The target is the zinc ribbon domain-containing protein from Eubacteriales, and the binder is a nanobody.

Target: MDEKEAIERLTDHFRIHYDGRPTPYLDKAVAITMNALHKQIPKKPKNIKTILDFSGRYYTTKGDCPVCNREGLYKSDFYCNKCGQKLDWDFMG
Starting binder: QVQLVESGGGLVQPGRSLRLSCAASGYPIYYAAMAWYRQAPGKQRELVASIDPDGNTNYADSVKGRFTISRDNGKNTVYLQMNSLKPEDTAVYYCNVEGLNYWGQGTQVTVSS

Modelled complex:
């Protein structure tokens, strides 16, 4: 079961049992939990720059966090180190 | 189950403003990043703006400085204020919960001279 399915199952549970929202006691805890799960769904970085070497061959890739705008992320970063968002660098041809 | 209902679209002249609303039910909008996308005929759906639970916002380069995304957690509603509208902004605008397949039916925005 992946994070998307987990979110959907939790959402269905809240819809059935809480008219779409947990009780006020749980609401903040659920919001924190759901936001953490959403961050595990990969998102494409923005402002992507492919850096080539002198010979025109691939050297590195940089980009910015699509959620918190943290600059200077590299293709080797699986997550934004500021906000914890999982990154998808595999959109490049 | 989860429903997103967009409204506020219309036909306007270039340079005018519109405010779009996305009323959500069955999912609290403060659980995730919320986004506006748009799709013009024959084009792929593109991200316009997003806002996360901490209030961080992102905009497509083509709308920066003209569009503002906001949310009202009490009304469970996301807004898109669209100023200085251009013909290139003509599209169906959709509200979405980022990362999930929850979409509204969209609202048409047409900007014509």
């Amino acid at each position: 079961m992946d994070e998307k399915e987990a979110i959907e199952r939790l959402t269905d549970h809240f819809r059935i049992h809480y008219d779409g929202r947990p009780t006020p006691y749980l609401d903040k805890a659920v919001a924190i939990t759901m936001n953490a799960l959403h961050k595990q769904i990969p998102k494409k970085p923005k402002n992507i720059k492919t850096i080539l070497d002198f010979s025109g061959r691939y050297y590195t890739t940089k980009g910015d966090c699509p959620v918190c705008n943290r600059e200077g992320l590299y293709k080797s970063d699986f997550y934004c180190n500021k906000c914890g968002q999982k990154l998808d660098w595999d959109f490049m041809g | 189950q989860v429903q997103l209902v967009e409204s506020g679209g219309g036909l306007v002249q270039p340079g005018r403003s519109l405010r779009l609303s996305c009323a959500a039910s069955g999912y609290p909008i403060y659980y995730a990043a919320m986004a506006w996308y748009r799709q013009a005929p024959g084009k792929q759906r593109e991200l316009v703006a997003s806002i996360d639970p901490d209030g961080n916002t992102n905009y497509a380069d083509s709308v920066k400085g003209r569009f503002t995304i906001s949310r009202d957690n009490g009304k469970n509603t996301v807004y898109l204020q669209m100023n200085s509208l251009k013909p290139e902004d003509t599209a169906v605008y959709y509200c979405n919960v980022e990362g999930l397949n929850y979409w509204g039916q969209g609202t048409q925005v047409t900007v014509s001279s």

Nothing here has been measured in a lab: the structures are computed, and each effect is called from a structure prediction model's own rating of the interface.

The first step makes two substitutions in CDR1, Y31->W and A32->T (numbering runs straight along the chain shown, not in an antibody scheme). Following Y31->W and A32->T, the complex with the target is predicted to be more stable. The old Y31 hydrogen-bonds to target D27 and rests on V30, A31 and M34. W31 gives up the D27 bond but keeps those three and adds T11, F14 and P22, while the paired backbone hydrogen bonds with N35 stay. Residue 32 already touches H38, and as threonine it also reaches M34. A larger aromatic surface on a mostly nonpolar patch is a plausible reason, but this step can't divide the credit between the two. Both carry forward into the parent sequence.

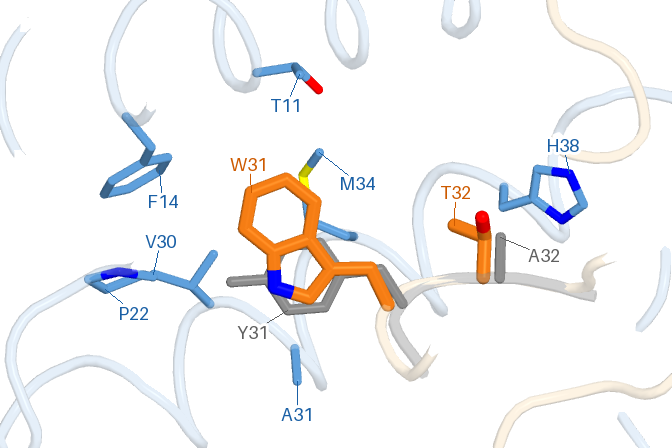
Close-up of Y31->W and A32->T near target residues T11, F14, P22, V30, A31, M34 and H38, with the old side chains gray, the new ones orange and the target's residues blue. Only one of the repeated predictions is pictured each time, with dashes for its possible hydrogen bonds; the discussion ignores those that don't recur across predictions.

Next comes W31->Y, which puts the tyrosine back while T32 stays. With W31->Y, predicted binding comes out weaker than for the running best. Y31 regains its hydrogen bond to D27 and still sits on V30, A31 and M34, but loses T11, F14 and P22. The paired backbone bonds with N35 go too, as does a hydrogen bond from the N58 side chain to the backbone of V67. I'd infer that one polar contact with D27 doesn't make up for the lost aromatic surface. Since only residue 31 changes, this speaks for tryptophan itself, and W31 stays.

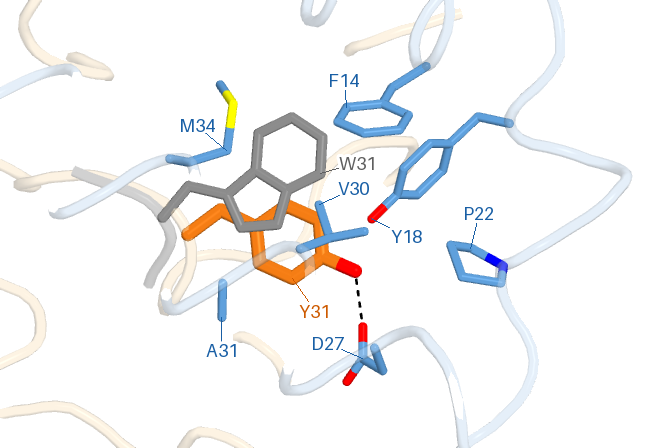
Close-up of W31->Y near target residues F14, P22, D27, V30, A31 and M34.

The neighboring CDR1 position is tried with Y30->S. Relative to the running best, Y30->S makes the predicted interaction with the target neither stronger nor weaker, to within a small margin. That happens even though Y30 hydrogen-bonds to D27 and lies against D27 and A31, whereas S30 is left with only a marginal contact to A31. T32 also loses M34. The simplest inference is that the tyrosine's contacts here add little to the prediction. With no gain to bank, the parent sequence keeps Y30.

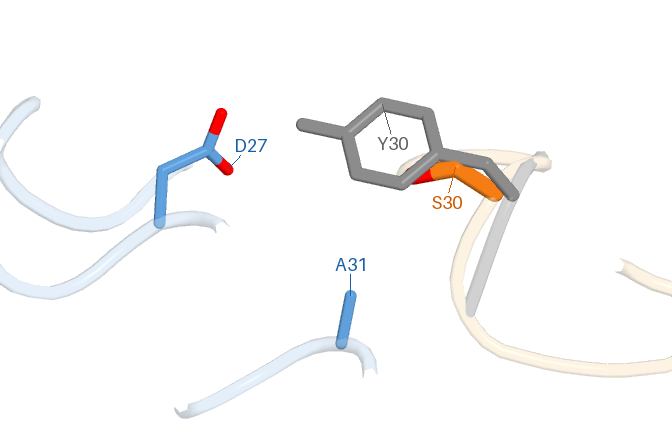
Close-up of Y30->S near target residues D27 and A31.

In CDR2, P53 lies against target N35, and the substitution is P53->I. With P53->I in place, predicted binding falls. The contact list hardly shows why: I53 still touches N35, and the only listed loss is T32's contact with M34, away from the mutated position. Proline is more rigid than isoleucine, so loop shape may play a part, but that is an inference the contacts can't confirm. P53 stays.

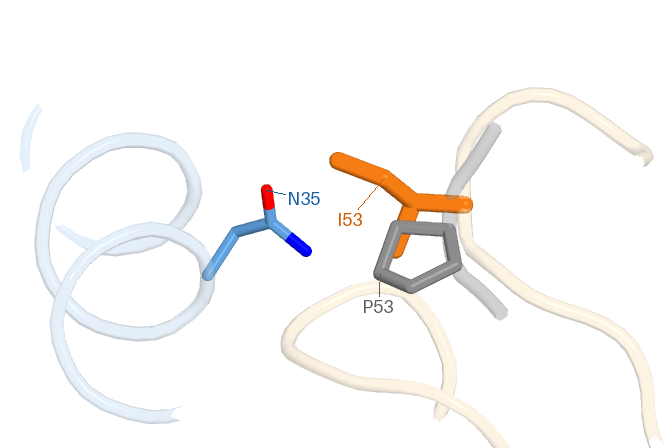
Close-up of P53->I near target residue N35.

The same position then gets a small polar side chain, P53->S. Judged against the running best, the P53->S variant's predicted hold on the target is looser. S53 swaps the nonpolar contact with N35 for a hydrogen bond to it. Y27 and T32 pick up hydrogen bonds to H38, and L100 now touches H38 as well. Against that, T32 loses M34, N58 loses its side-chain bond to the V67 backbone, and E98 loses its backbone bond to H38. Counting bonds wouldn't predict this result. Losing proline's rigidity would fit both substitutions at 53, though again only as an inference. The parent sequence is unchanged.

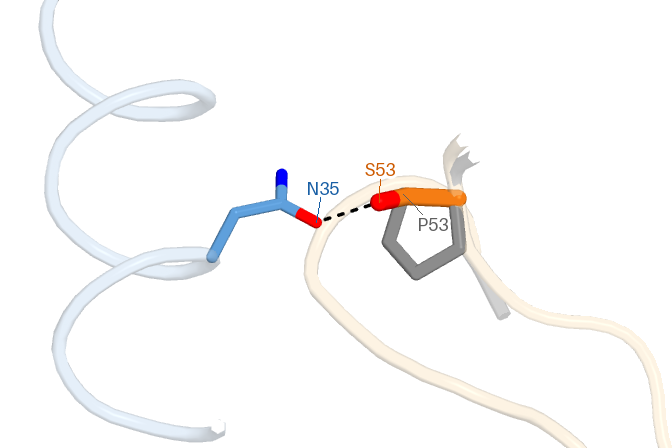
Close-up of P53->S near target residue N35.

G26, at the start of CDR1, has no side chain and makes only slight contact with T11 and G20. The substitution is G26->F. My guess, following the prediction, is that G26->F strengthens binding. F26 now rests against R15, D19 and G20, a stretch of the target that the glycine leaves nearly untouched. The likely reason is simply size: a large aromatic ring supplies contact surface where there was almost none. F26 joins the parent sequence.

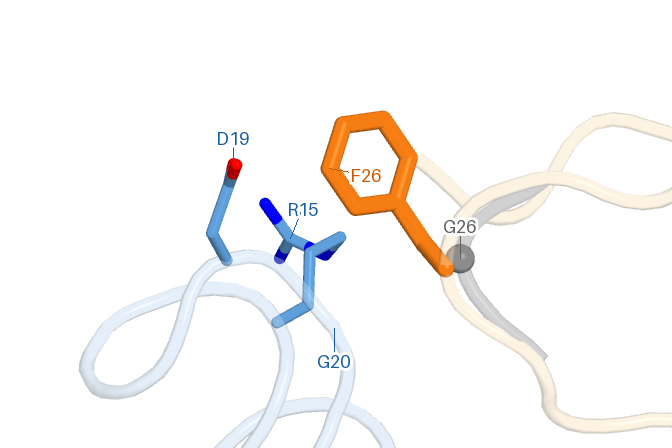
Close-up of G26->F near target residues R15, D19 and G20.

Two substitutions come together in the next step: F26->L in CDR1 and N56->F in CDR2. Following F26->L and N56->F, the complex with the target is predicted to be far less stable. L26 keeps R15 and D19 but loses G20, while F56 touches C68 just as N56 does. Elsewhere, T32 loses M34 and E98 loses its backbone bond to H38, while Y27 and T32 gain hydrogen bonds to H38 and L100 gains contact with it. Leucine's smaller, non-aromatic side chain may contribute, but the pair can't be separated here, and the local changes look modest for so large a drop. Neither is kept.

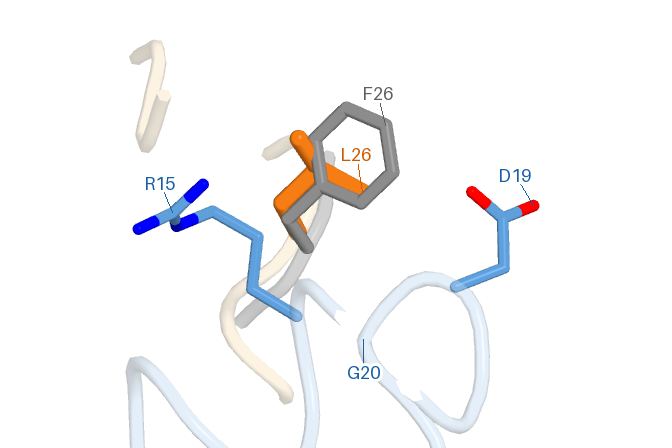
Close-up of F26->L near target residues R15, D19 and G20.

W31->Y comes up again, this time with F26 in the background. With W31->Y, predicted binding comes out far weaker than for the running best. Y31 again loses T11, F14 and P22 and keeps V30, A31 and M34. This time the D27 hydrogen bond doesn't form, and only one backbone bond to N35 remains from the pair. P53 loses N35, T32 loses M34 and E98 loses its backbone bond to H38, while Y27 and L100 gain contacts with H38. The smaller aromatic surface of tyrosine remains a reasonable inference. W31 stays in the parent sequence.

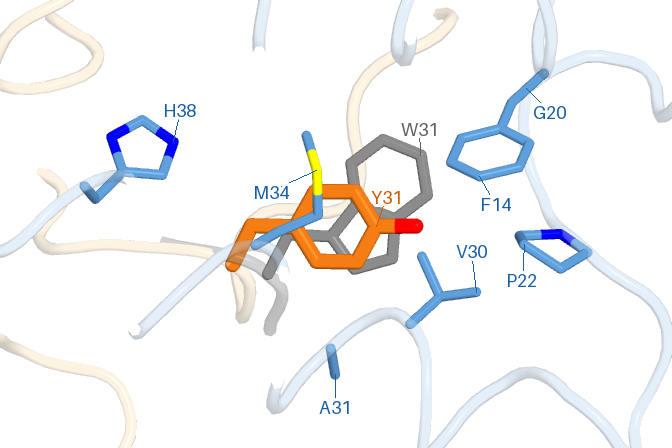
Close-up of W31->Y near target residues F14, P22, V30, A31 and M34.

D52, in CDR2, lies against target V67, and D52->N keeps its size while removing its charge. Relative to the running best, D52->N makes the predicted interaction with the target weaker. N52 actually gains a side-chain hydrogen bond to the backbone of V67. But T32 loses M34, N56 loses C68, and E98 loses its salt bridge with K43. The target has several lysines on this side, K39, K43 and K46 among them, so giving up a negative charge may be what hurts. D52 stays.

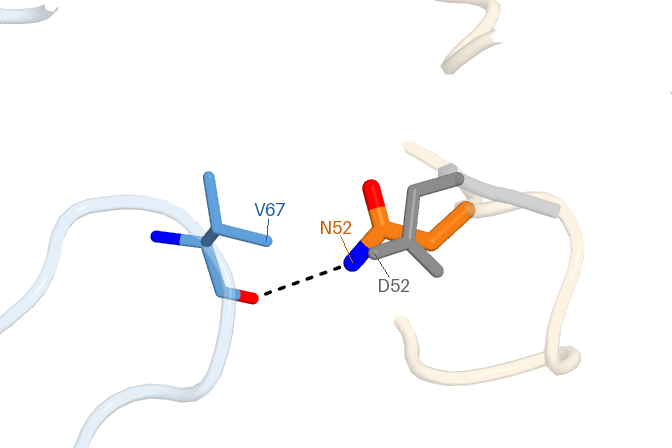
Close-up of D52->N near target residue V67.

The next pair is W31->V in CDR1 and Y102->D in CDR3. With W31->V and Y102->D in place, predicted binding falls sharply. The model doesn't settle on a trustworthy placement for this variant, so there are no new contacts to interpret. What is at stake is clearer: W31 covers T11, F14, P22, V30, A31 and M34, while Y102 only grazes E8 and T11. Valine is much smaller than tryptophan and has no ring, which plausibly contributes, but the role of Y102->D can't be separated out. Both are dropped.

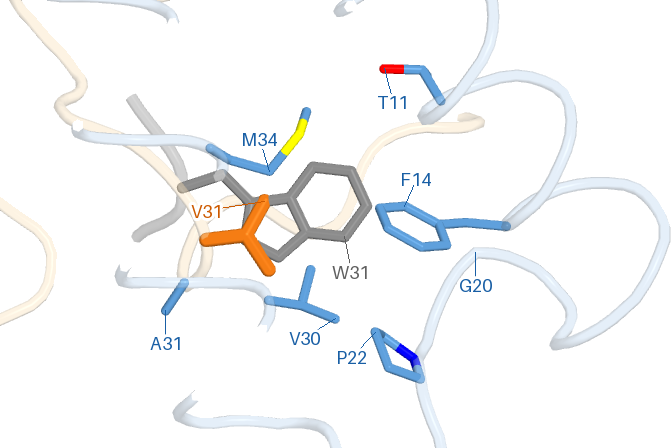
Close-up of W31->V near target residues T11, F14, P22, V30, A31 and M34.

S50, at the start of CDR2, has no steady contact with the target. The substitution is S50->L. Judged against the running best, the S50->L variant's predicted hold on the target is firmer. L50 rests on V67, which sits between two cysteines, C65 and C68. Nearby, N58 gains contact with K46 and P66 and a side-chain hydrogen bond to the backbone of C65. A nonpolar side chain meeting valine is the straightforward inference, since serine is both smaller and more polar. L50 is carried forward.

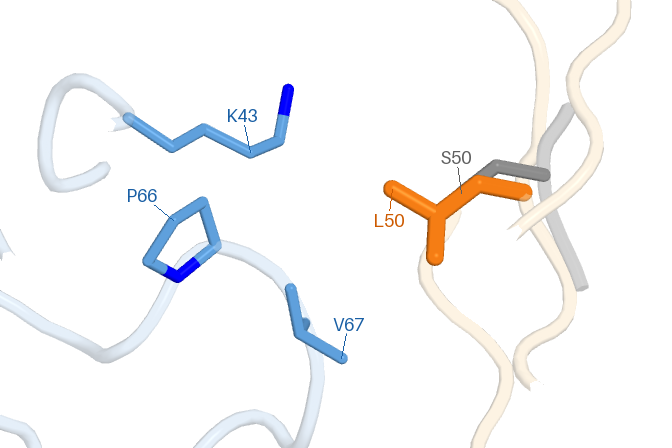
Close-up of S50->L near target residues K43, P66 and V67.

Further along CDR2 comes T57->L. My guess is that T57->L leaves predicted binding about unchanged. Residue 57 hydrogen-bonds to N69 through its own backbone, and that bond is present with either side chain. The one listed loss is N58's bond to the C65 backbone. An interaction made by the backbone probably doesn't care much which of these two side chains is attached. The parent sequence keeps T57.

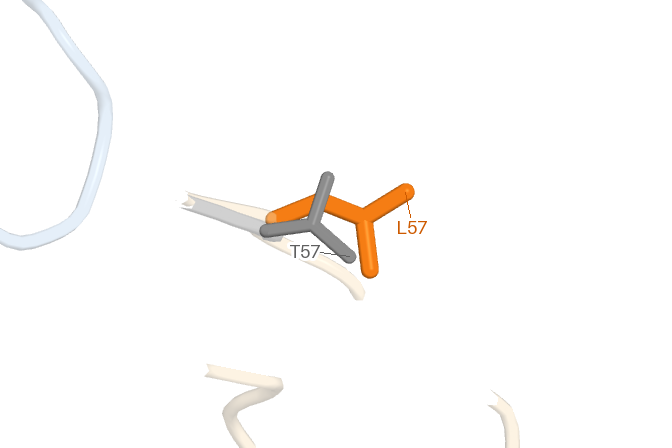
Close-up of T57->L, with no target residue close enough to be drawn.

Position 50 is then stripped of its side chain with L50->G. Following L50->G, the complex with the target is predicted to be far less stable. G50 has no steady contact, so V67 loses its leucine partner. The effects spread: P53 loses N35, D54 loses its salt bridge with K39, and N56 loses V67. Y27 and T32 gain hydrogen bonds to H38, and W31 has a backbone bond to N35, without rescuing the prediction. The missing nonpolar surface is the likely starting point, though glycine's flexibility could matter too. L50 stays.

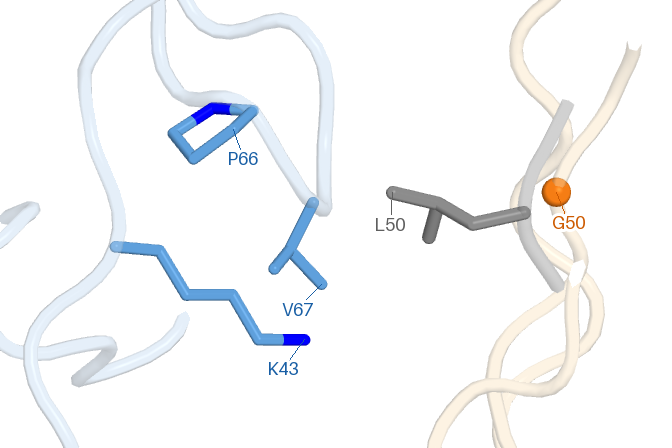
Close-up of L50->G near target residues K43, P66 and V67.

Another pair follows, A33->G in CDR1 and G99->K in CDR3. With A33->G and G99->K, predicted binding comes out far weaker than for the running best. Once more there is no reliable placement to read contacts from. In the parent sequence, A33 only brushes H38, and G99 makes slight contact with K4, H38 and I41. Adding a positive lysine close to the target's K4 could cause repulsion, but that is an inference, and the two changes aren't tested apart. Neither is kept.

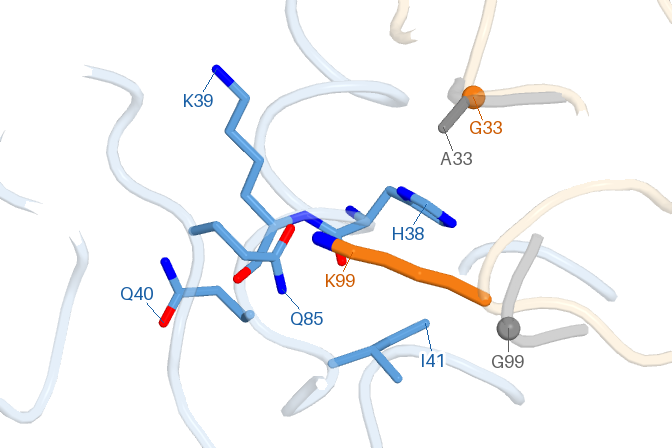
Close-up of A33->G and G99->K, with the variant laid onto the earlier design's pose, near target residues H38, K39, Q40 and I41.

Position 30 gets another polar replacement, Y30->N. Relative to the running best, Y30->N makes the predicted interaction with the target neither stronger nor weaker, or nearly so. N30 loses the hydrogen bond to D27 and the contact with it, keeping only a faint touch on A31. That matches the serine result and supports the inference that this side chain carries little of the predicted binding. Y30 stays by default.

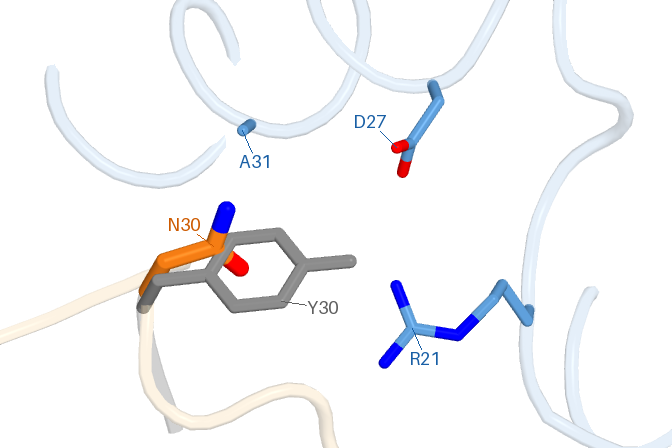
Close-up of Y30->N near target residues R21, D27 and A31.

F26->I now tests position 26 with a single change. With F26->I in place, predicted binding falls. I26 keeps only R15, losing D19 and G20, and W31 loses its contact with P22. Isoleucine is nonpolar too, so greasiness alone doesn't seem to be enough; the bigger, flat aromatic ring probably covers this spot better. F26 stays.

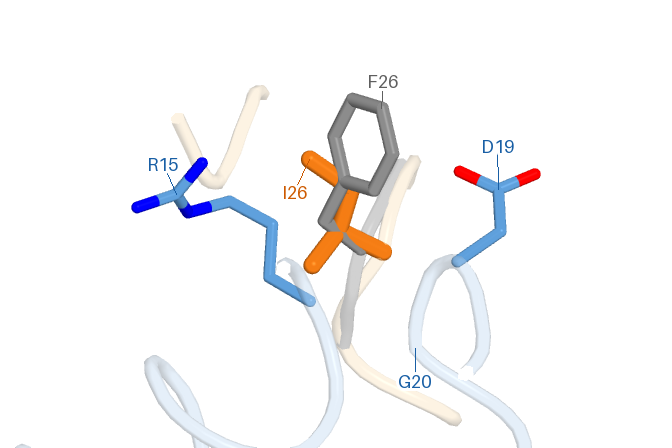
Close-up of F26->I near target residues R15, D19 and G20.

W31->Y is tried once more, now with L50 also present. Judged against the running best, the W31->Y variant's predicted hold on the target is looser. This is the cleanest version of the comparison: Y31 regains the D27 hydrogen bond, keeps the paired backbone bonds with N35 and keeps V30, A31 and M34. What it lacks is T11, F14 and P22. That points to the extra aromatic contact as the likely advantage of tryptophan, which remains.

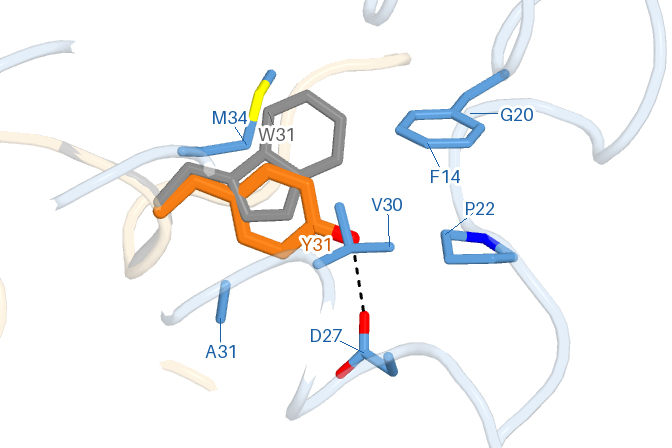
Close-up of W31->Y near target residues F14, P22, D27, V30, A31 and M34.

T32->A reverses the other half of the opening pair. My guess is that T32->A weakens predicted binding. A32 still touches H38 but loses M34. D54 loses its salt bridge with K39, N56 loses V67, and E98 loses its backbone bond to H38, while Y27 and L100 gain contacts with H38. Threonine is slightly larger than alanine, which may explain the M34 contact; the contacts don't explain why the more distant ones change. T32 stays, and this single change supports its value in the present background.

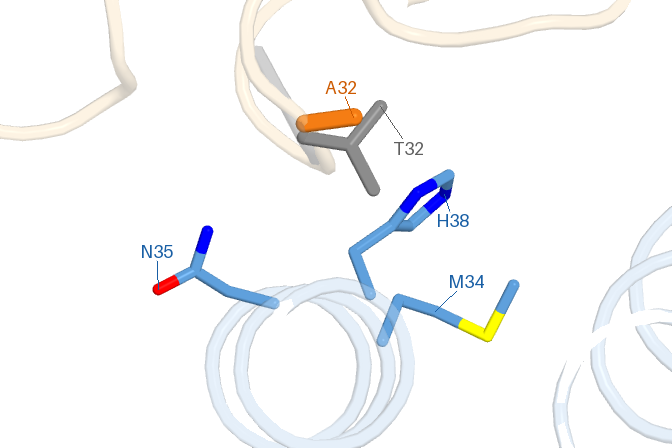
Close-up of T32->A near target residues M34, N35 and H38.

The overall best is therefore the version with F26, W31, T32 and L50, predicted to be far better than the start, although the model is only moderately confident in its interface.

Final binder: QVQLVESGGGLVQPGRSLRLSCAASFYPIYWTAMAWYRQAPGKQRELVALIDPDGNTNYADSVKGRFTISRDNGKNTVYLQMNSLKPEDTAVYYCNVEGLNYWGQGTQVTVSS

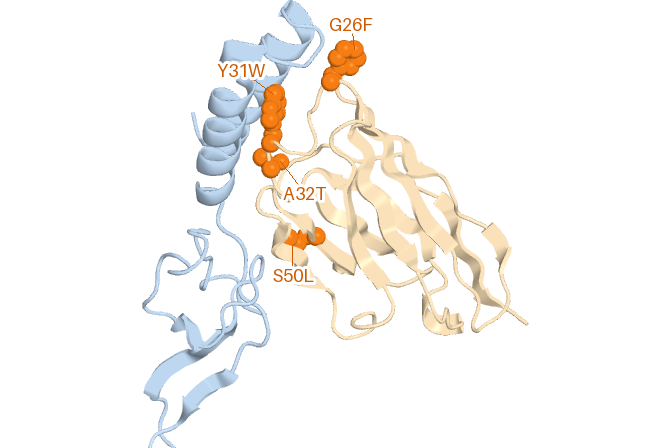
The whole final complex, with the target pale blue, the binder pale orange and the side chains that differ from the start shown as orange spheres.

So what does this target want from a binder? The predictions favor a large aromatic at 31 above all. Tryptophan spans T11, F14, P22, V30, A31 and M34, and tyrosine does worse in all three backgrounds; valine also fares badly, though only alongside Y102->D. At 26, they favor phenylalanine against R15, D19 and G20. Isoleucine is worse by itself, and leucine is worse in a pair that leaves its share uncertain. At 50, a nonpolar side chain that reaches V67 is favored: leucine beats both serine and glycine. At 32, threonine is favored over alanine, with contacts to M34 and H38.

Keep proline at 53, even though the contacts don't fully say why, and keep the negative charge at 52. D54 and E98, which form salt bridges with K39 and K43, look worth keeping as well, though neither is mutated here. Positions 30 and 57 look tolerant of the changes tried, so they're reasonable places to adjust other properties. Be wary of shrinking the side chains at 26, 31 or 50, and of adding positive charge near the target's lysines, bearing in mind that the one example of that, G99->K, comes paired with A33->G. And don't judge a substitution by its hydrogen bonds alone: several variants here gain one and are still predicted to bind less well.